Engineer: The target is a GxxExxY protein from Candidatus Magasanikbacteria: MRRVELLHRELSYTVRGILYTVHNYLGQHRNEKQYCDAIERGLQVKEVPYVREFALPPSFDGERKGRNRVDFLVDDSIIVEVKAIPRLTRNAYHQCMRYLVSSGKELCFLVNFYPDNLYIKRILNPNLLKKNQ

The starting minibinder is: EEETEFDKLLKKFSKKQDKGKKKDRKKAKKILKKLGEEVTEESIDEVAMPMFDKYDGKLGKEERRRRARQ

Folding the sequences together gives this model.
């Protein structure tokens, strides 16, 4: 329980700082690509390793490679999914959970840049909430 | 490499985050001592973690409001 709240604590602070700086710098009226470009610059400035457009493993035999991509995998640890839409949906939340399960990663930030106040949702891999993790 | 306006803003925000983290860790230590709990790096972090998230959100909101007034 408590370990789940501490997951990637220092990296999370760095990533959150980048996200807030991007929102302050660009404001609200950009598309996802523009926000992602600025996030990438922030990761470079902070010298944080990352993969942009990280391809997840196929979710079933026969699925094409690269079909499922996340916007960022930061330091092989945190998935970052970027949205710029008026309303964040439950489908976006469930998609992030599926990405976590598929990748085996523990933590995802679901980020919506559309609101005046930046929205960051911390999503935990549902397998971590089970007893044996 | 030449430092851009974005780079400066990021470094400034990072410094504010660090100050807030130190302040919240001091507050967490006081809470643990008042409760008679063990003071360790792990227990300090457990108490301070919710404070860190709140501080970052507040800092980001204040920066947005400041820029909007310009």
């Amino acid at each position: 329980m408590r370990r789940v709240e501490l997951l990637h604590r220092e990296l999370s602070y760095t990533v959150r700082g980048i996200l807030y700086t991007v929102h302050n710098y660009l404001g609200q009226h950009r598309n996802e690509k523009q926000y992602c470009d600025a996030i990438e610059r922030g990761l470079q400035v902070k010298e944080v390793p990352y993969v942009r457009e990280f391809a997840l493993p196929p979710s079933f035999d026969g699925e094409r490679k690269g079909r499922n991509r996340v916007d960022f995998l930061v330091d092989d640890s945190i998935i970052v999914e970027v949205k710029a839409i008026p309303r964040l949906t439950r489908n976006a939340y469930h998609q992030c959970m599926r990405y976590l399960v598929s990748s085996g990663k523990e933590l995802c930030f679901l980020v919506n840049f559309y609101p005046d106040n930046l929205y960051i949702k911390r999503i935990l891999n549902p397998n971590l909430l089970k007893k044996n993790q | 490499e030449e430092e851009t306006e974005f780079d400066k803003l990021l470094k400034k925000f990072s410094k504010k985050q660090d100050k807030g983290k130190k302040k919240d860790r001091k507050k967490a230590k006081k809470i643990l001592k008042k409760l008679g709990e063990e003071v360790t790096e792990e227990s300090i972090d457990e108490v301070a973690m919710p404070m860190f998230d709140k501080y970052d959100g507040k800092l980001g909101k204040e920066e947005r409001r400041r820029r909007a007034r310009q």

All structures and binding outcomes here are computed, and none is measured.

Is the E5V/F13A/D53E version a better binder than the starting design?

Analyst: No, it is predicted to be poorer, so the start remains the baseline. There, binder E5 rests against target Y25, F13 covers target G17 and Y20, and D53 forms a salt bridge with target R16. The variant cannot be placed reliably, and no single edit can be blamed.

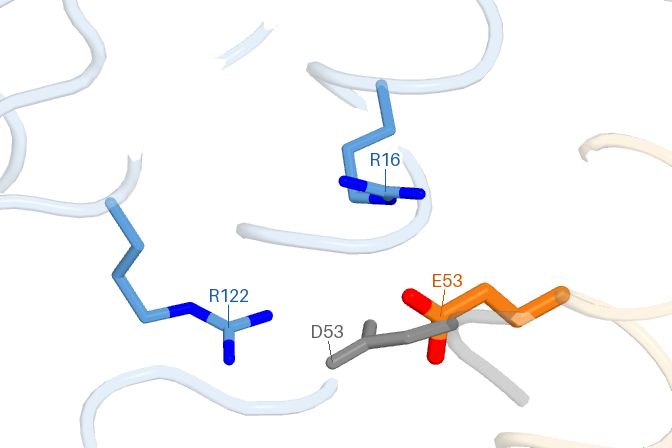
D53E, overlaid on the earlier pose near target R16 and R122, with the old side chain gray, the new one orange and target residues blue. Throughout, dashed lines are the polar contacts of just the one model drawn; the description keeps to bonds found in a majority of the models.

Engineer: Would F6W/D45E/K61T be a stronger or a weaker candidate?

Analyst: Far weaker, the predictions say, with no dependable placement. In the baseline, binder F6 nestles among target T21, V22, Y25, R41 and G42, D45 pairs with target R9, and K61 meets target N117. Tryptophan may be too bulky for that site, though its effect is not isolated.

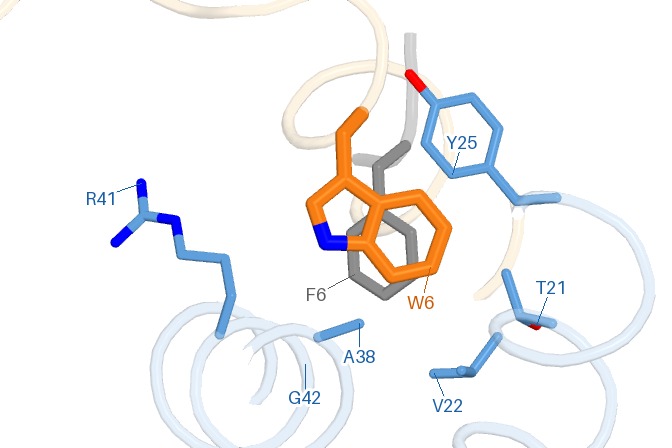
F6W among target T21, V22, Y25, A38, R41 and G42.

Engineer: Does L9I reduce affinity?

Analyst: No, predicted affinity stays about the same, and the baseline keeps leucine. At this first-helix position, isoleucine retains the contact with target Y25 and adds T21. An extra contact need not bring a gain.

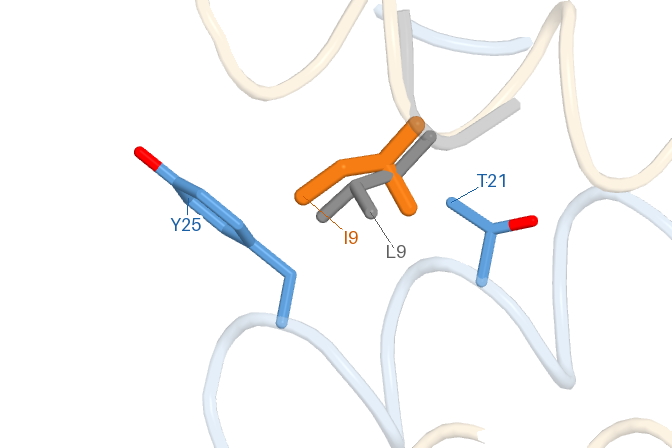
L9I beside target T21 and Y25.

Engineer: Say whether D7W/Q17N/R64S raises binding.

Analyst: It doesn't; modelled binding falls sharply. The edits remove the charges that pair binder D7 with target R41 and binder R64 with target D116. They also shorten Q17, which hydrogen-bonds to the backbone of target Y13. Where the new side chains sit is uncertain.

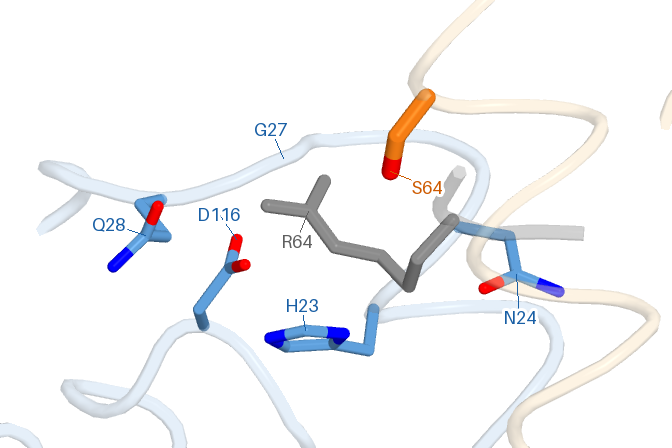
R64S near target H23, N24 and D116.

Engineer: Is L10Q/Q17M/E63I a better binder than the baseline?

Analyst: No, it is expected to be poorer, and its pose is unresolved. Binder L10 lies among target I18, T21, G42, V45 and K46, a largely nonpolar surface that probably suits glutamine less. Methionine cannot supply Q17's side-chain hydrogen bond, while E63 only grazes target N24 to begin with.

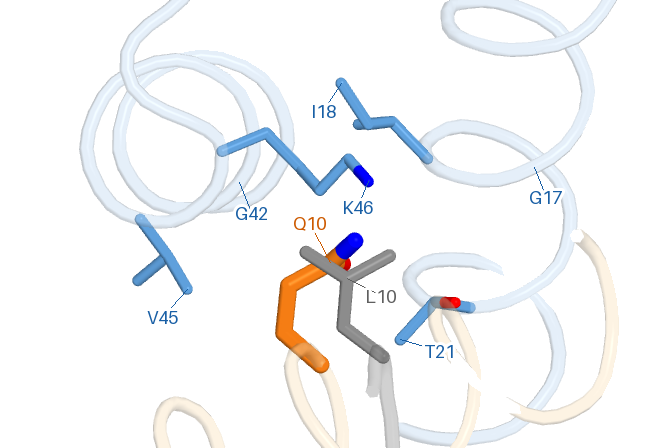
L10Q among target I18, T21, G42, V45 and K46.

Engineer: Would K21R be stronger or weaker?

Analyst: Stronger, by prediction, and it becomes the baseline. Both side chains reach from the first helix to pair with target E10 and lean on target Y13. A close approach to the positive target R9 disappears in this model, but arginine is also positive, so that explanation is tentative at best.

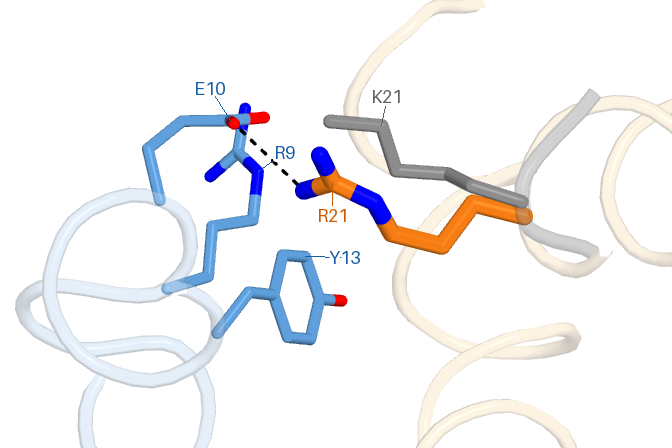
K21R with target R9, E10 and Y13.

Engineer: Does D7N/M49R/E63Q reduce affinity?

Analyst: Yes, computed affinity drops greatly, and no clear pose emerges. Binder D7 loses the charge that pairs with target R41. M49, which touches target L6 from the second helix, gains a charge that may suit that nonpolar neighbor poorly. Binder E63 has little contact to lose.

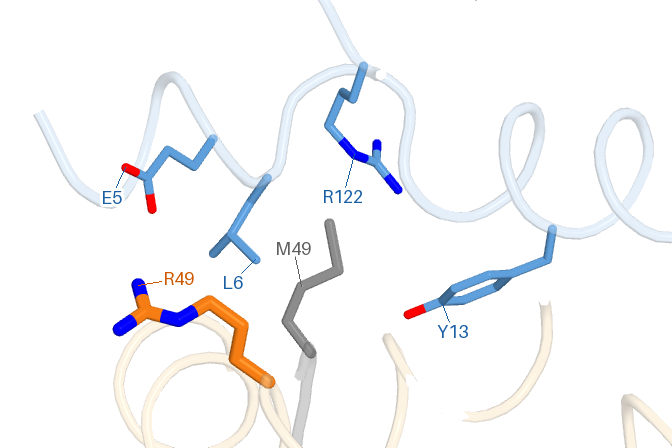
M49R, overlaid on the earlier pose near target E5, L6, Y13 and R122.

Engineer: Does K11Y/Q17H/G60L raise binding?

Analyst: It doesn't; predicted binding is far lower. Binder K11 only brushes target V45, and G60 skims target Y20 and N24. Larger residues might crowd these spots, and histidine might miss Q17's bond to target Y13, but there is no trustworthy pose to tell.

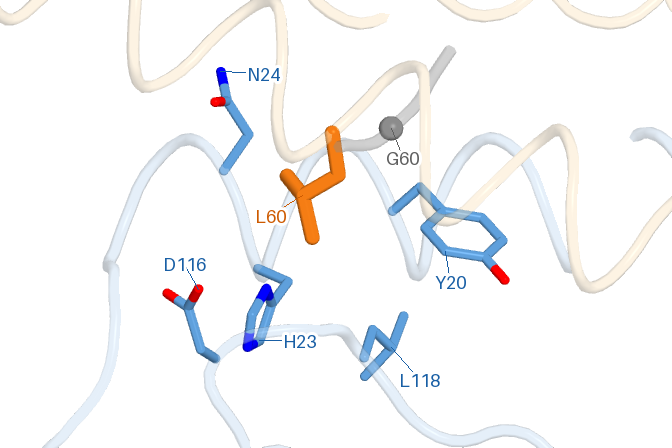
G60L near target Y20, H23 and N24.

Engineer: Is the F13Q version better than the baseline?

Analyst: No, it is modelled as a far poorer binder, with no settled placement. The ring of binder F13 covers target G17 and Y20, where glycine leaves room on the helix surface. Losing that nonpolar cover plausibly causes the drop in this design.

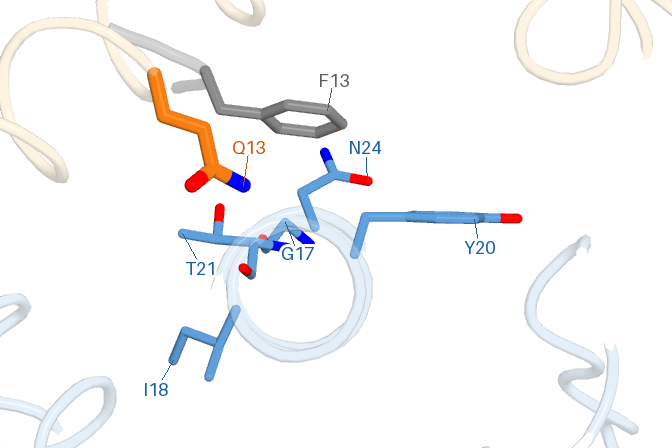
F13Q, overlaid on the earlier pose near target G17, Y20, T21 and N24.

Engineer: Would L9F/F13Q/D56M be a stronger or a weaker candidate?

Analyst: Stronger, the predictions suggest, and all three edits enter the baseline. Binder F9 spans target T21, N24 and Y25, where leucine reaches only Y25. Q13 touches target T21 and hydrogen-bonds to N24. M56 gives up aspartate's salt bridge with target R16 but stays against Y20.

Since F13Q alone fares so badly, its effect depends on its companions. The new ring one helix turn away may compensate for the lost one, although D56M could also contribute.

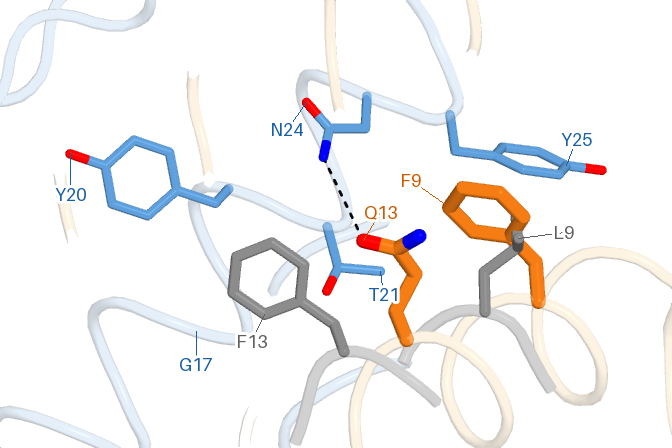
F13Q and L9F with target G17, Y20, T21, N24 and Y25.

Engineer: Does R21V/E63P/R67V reduce affinity?

Analyst: Yes, it reduces predicted affinity. Binder V21 still touches target Y13 but cannot pair with E10, and V67 loses arginine's hydrogen bond to the backbone of target Y25. Proline at 63 may also disturb the binder's second helix.

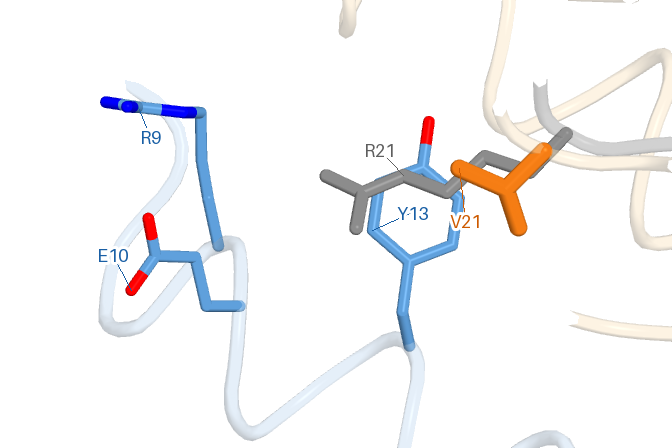
R21V beside target R9, E10 and Y13.

Engineer: Say whether Q17Y/G20V/M56F raises binding.

Analyst: It doesn't; it lowers modelled binding. Binder Q17 hydrogen-bonds to target T21 and the G17 backbone, whereas tyrosine bonds to the Y13 backbone. Binder Q13 also loses its bond to target N24. F56 stays against target Y20 and V20 makes no lasting contact, so the rearranged hydrogen bonds are a plausible cause.

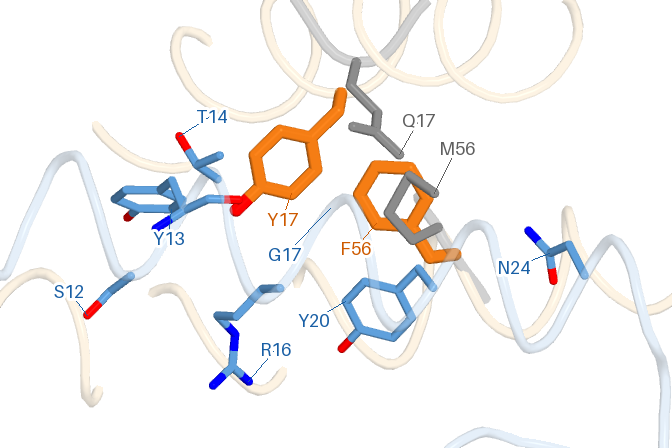
Q17Y and M56F near target Y13, G17, Y20 and N24.

Engineer: Is D7W/F9M/R67M a better binder than the baseline?

Analyst: No, it is predicted to be much poorer. Binder W7 touches target V45 in place of the salt bridge to R41, and M67 lets go of target Y25. M9 keeps phenylalanine's neighbors, though a flexible chain may cover them less well than a ring.

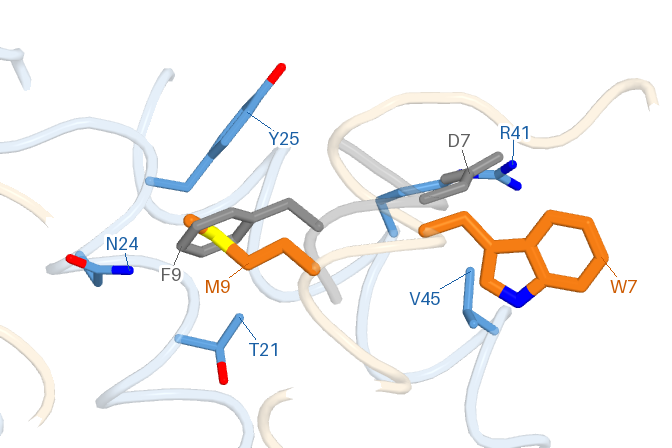
F9M and D7W with target T21, N24, Y25, R41 and V45.

Engineer: Would Q13N/E41I/L59K be stronger or weaker?

Analyst: Weaker, as computed. Binder N13 still meets target T21 but loses the hydrogen bond to N24. I41 drops glutamate's contact with target R9, and K59 makes no consistent contact. Binder F6 also slips from target V22 and G42, so the cause is hard to assign.

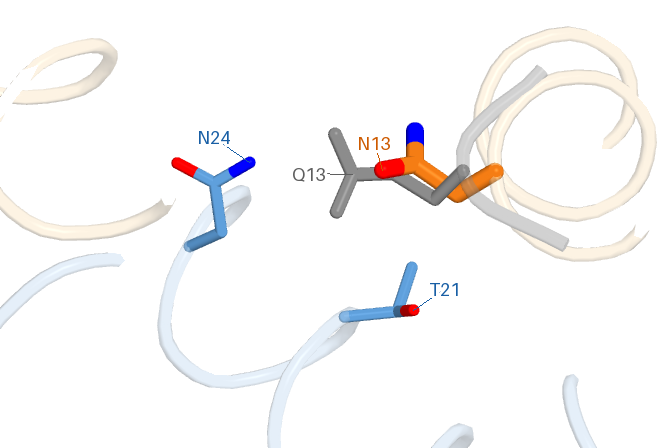
Q13N beside target T21 and N24.

Engineer: Does S14A/G20V/R21K reduce affinity?

Analyst: No, it raises predicted affinity and becomes the baseline. Binder A14 rests against target K46 instead of hydrogen-bonding to it, V20 stays clear of the target, and the restored K21 holds target E10 and Y13 without approaching R9. Alanine and valine generally suit helices better than the serine and glycine they replace, which may help, but the contacts do not settle the reason.

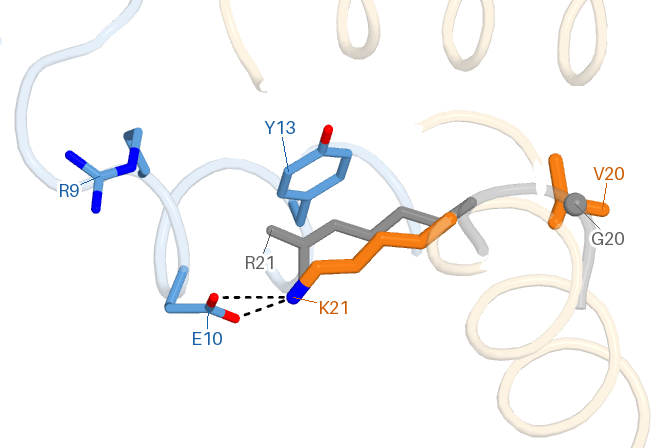
R21K and G20V with target R9, E10 and Y13.

Engineer: Does F6E/K21E/M56F raise binding?

Analyst: It doesn't; expected binding falls steeply, and the pose becomes uncertain. F6E puts a charge where the binder's ring lies against target Y25, A38 and R41. K21E probably turns attraction to target E10 into repulsion. The share of M56F, beside target Y20, is unknown.

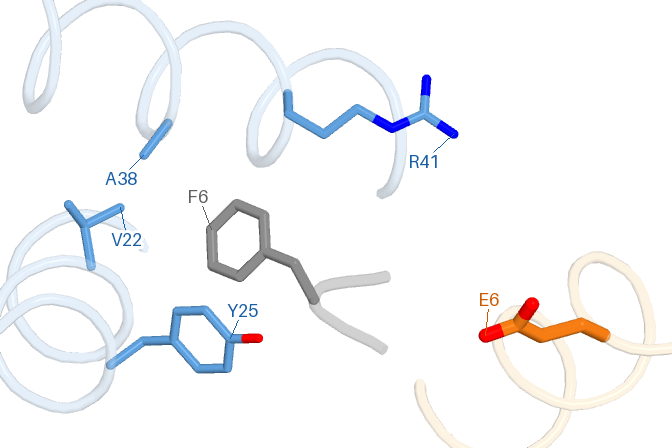
F6E, overlaid on the earlier pose near target V22, Y25, A38 and R41.

Engineer: Is E42Q/E46H/R64K a better binder than the baseline?

Analyst: Yes, it is predicted to be better, and all three edits are kept. Binder Q42 and H46 lie along the target's N-terminal loop, hydrogen-bonding to the backbone of L6 and V4 respectively. Removing negative charge near target E5 may help too. K64 keeps the salt bridge to target D116 while losing H23 and N24.

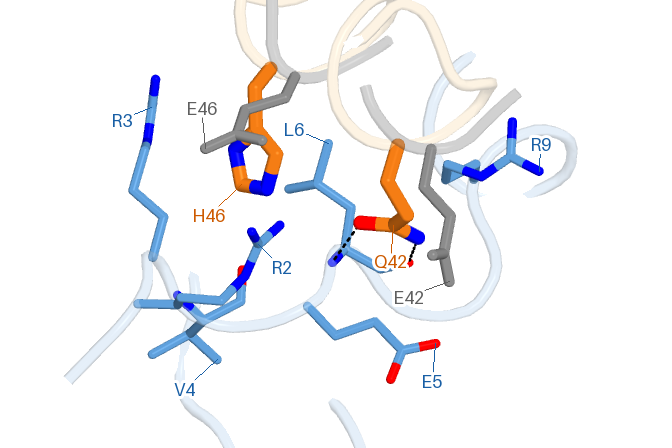
E42Q and E46H along target R3, V4, E5 and L6.

Engineer: Would K21Q be a stronger or a weaker candidate?

Analyst: Weaker, by prediction, so lysine stays. Glutamine retains the contact with target Y13 but loses the salt bridge to E10. As a lone edit, it suggests that the positive charge matters here.

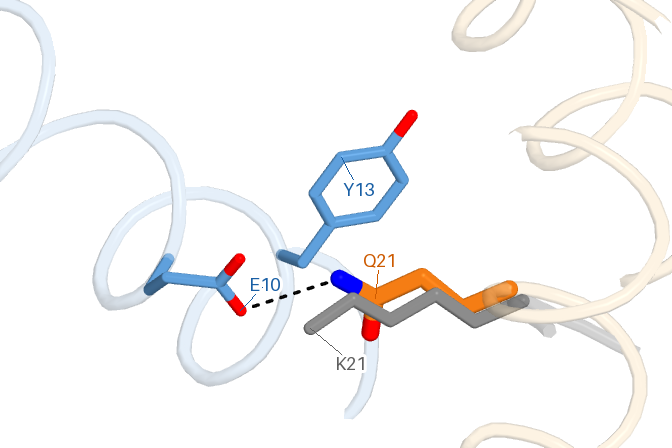
K21Q beside target E10 and Y13.

Engineer: Which design is best overall?

Analyst: The one carrying L9F/F13Q/S14A/G20V/E42Q/E46H/D56M/R64K, which has a confidently modelled interface and is predicted to bind far better than the start: EEETEFDKFLKKQAKKQDKVKKKDRKKAKKILKKLGEEVTEQSIDHVAMPMFDKYMGKLGKEEKRRRARQ

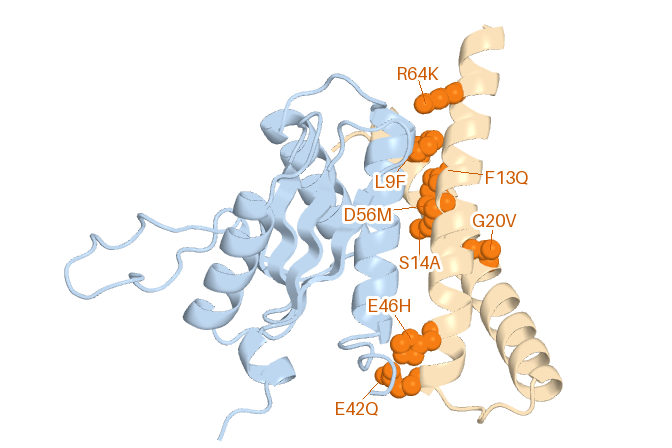
The final complex, with the target pale blue, the binder pale orange and side chains that differ from the start as orange spheres.

Engineer: What does this target want from a binder?

Analyst: On the binder's first helix, the predictions favor nonpolar F6, F9 and L10 against the target surface around T21, Y25, G42 and V45. They favor glutamine at 17 for hydrogen bonding, and lysine or arginine at 21 opposite target E10. Glutamine at 13 is favored when it arrives with F9 and M56, but strongly disfavored alone.

On the second helix, they favor polar Q42 and H46 along the target's loop backbone, and nonpolar M49, F52 and M56 over the target stretch from Y13 to Y20. Complementary charges complete the interface: binder D7, D45 and D53 face target R41, R9 and R16, and binder K64 faces target D116. Binder R67 bonds to the backbone of target Y25.

Designs are predicted to fare worse when they lose the charge at binder 7 or 21, put polar residues at 6 or 10, enlarge F6, or replace Q17 or R67. Most of those edits come in groups, so the evidence is firmest for the positive charge at 21 and for the dependence of position 13 on the rest of the binder.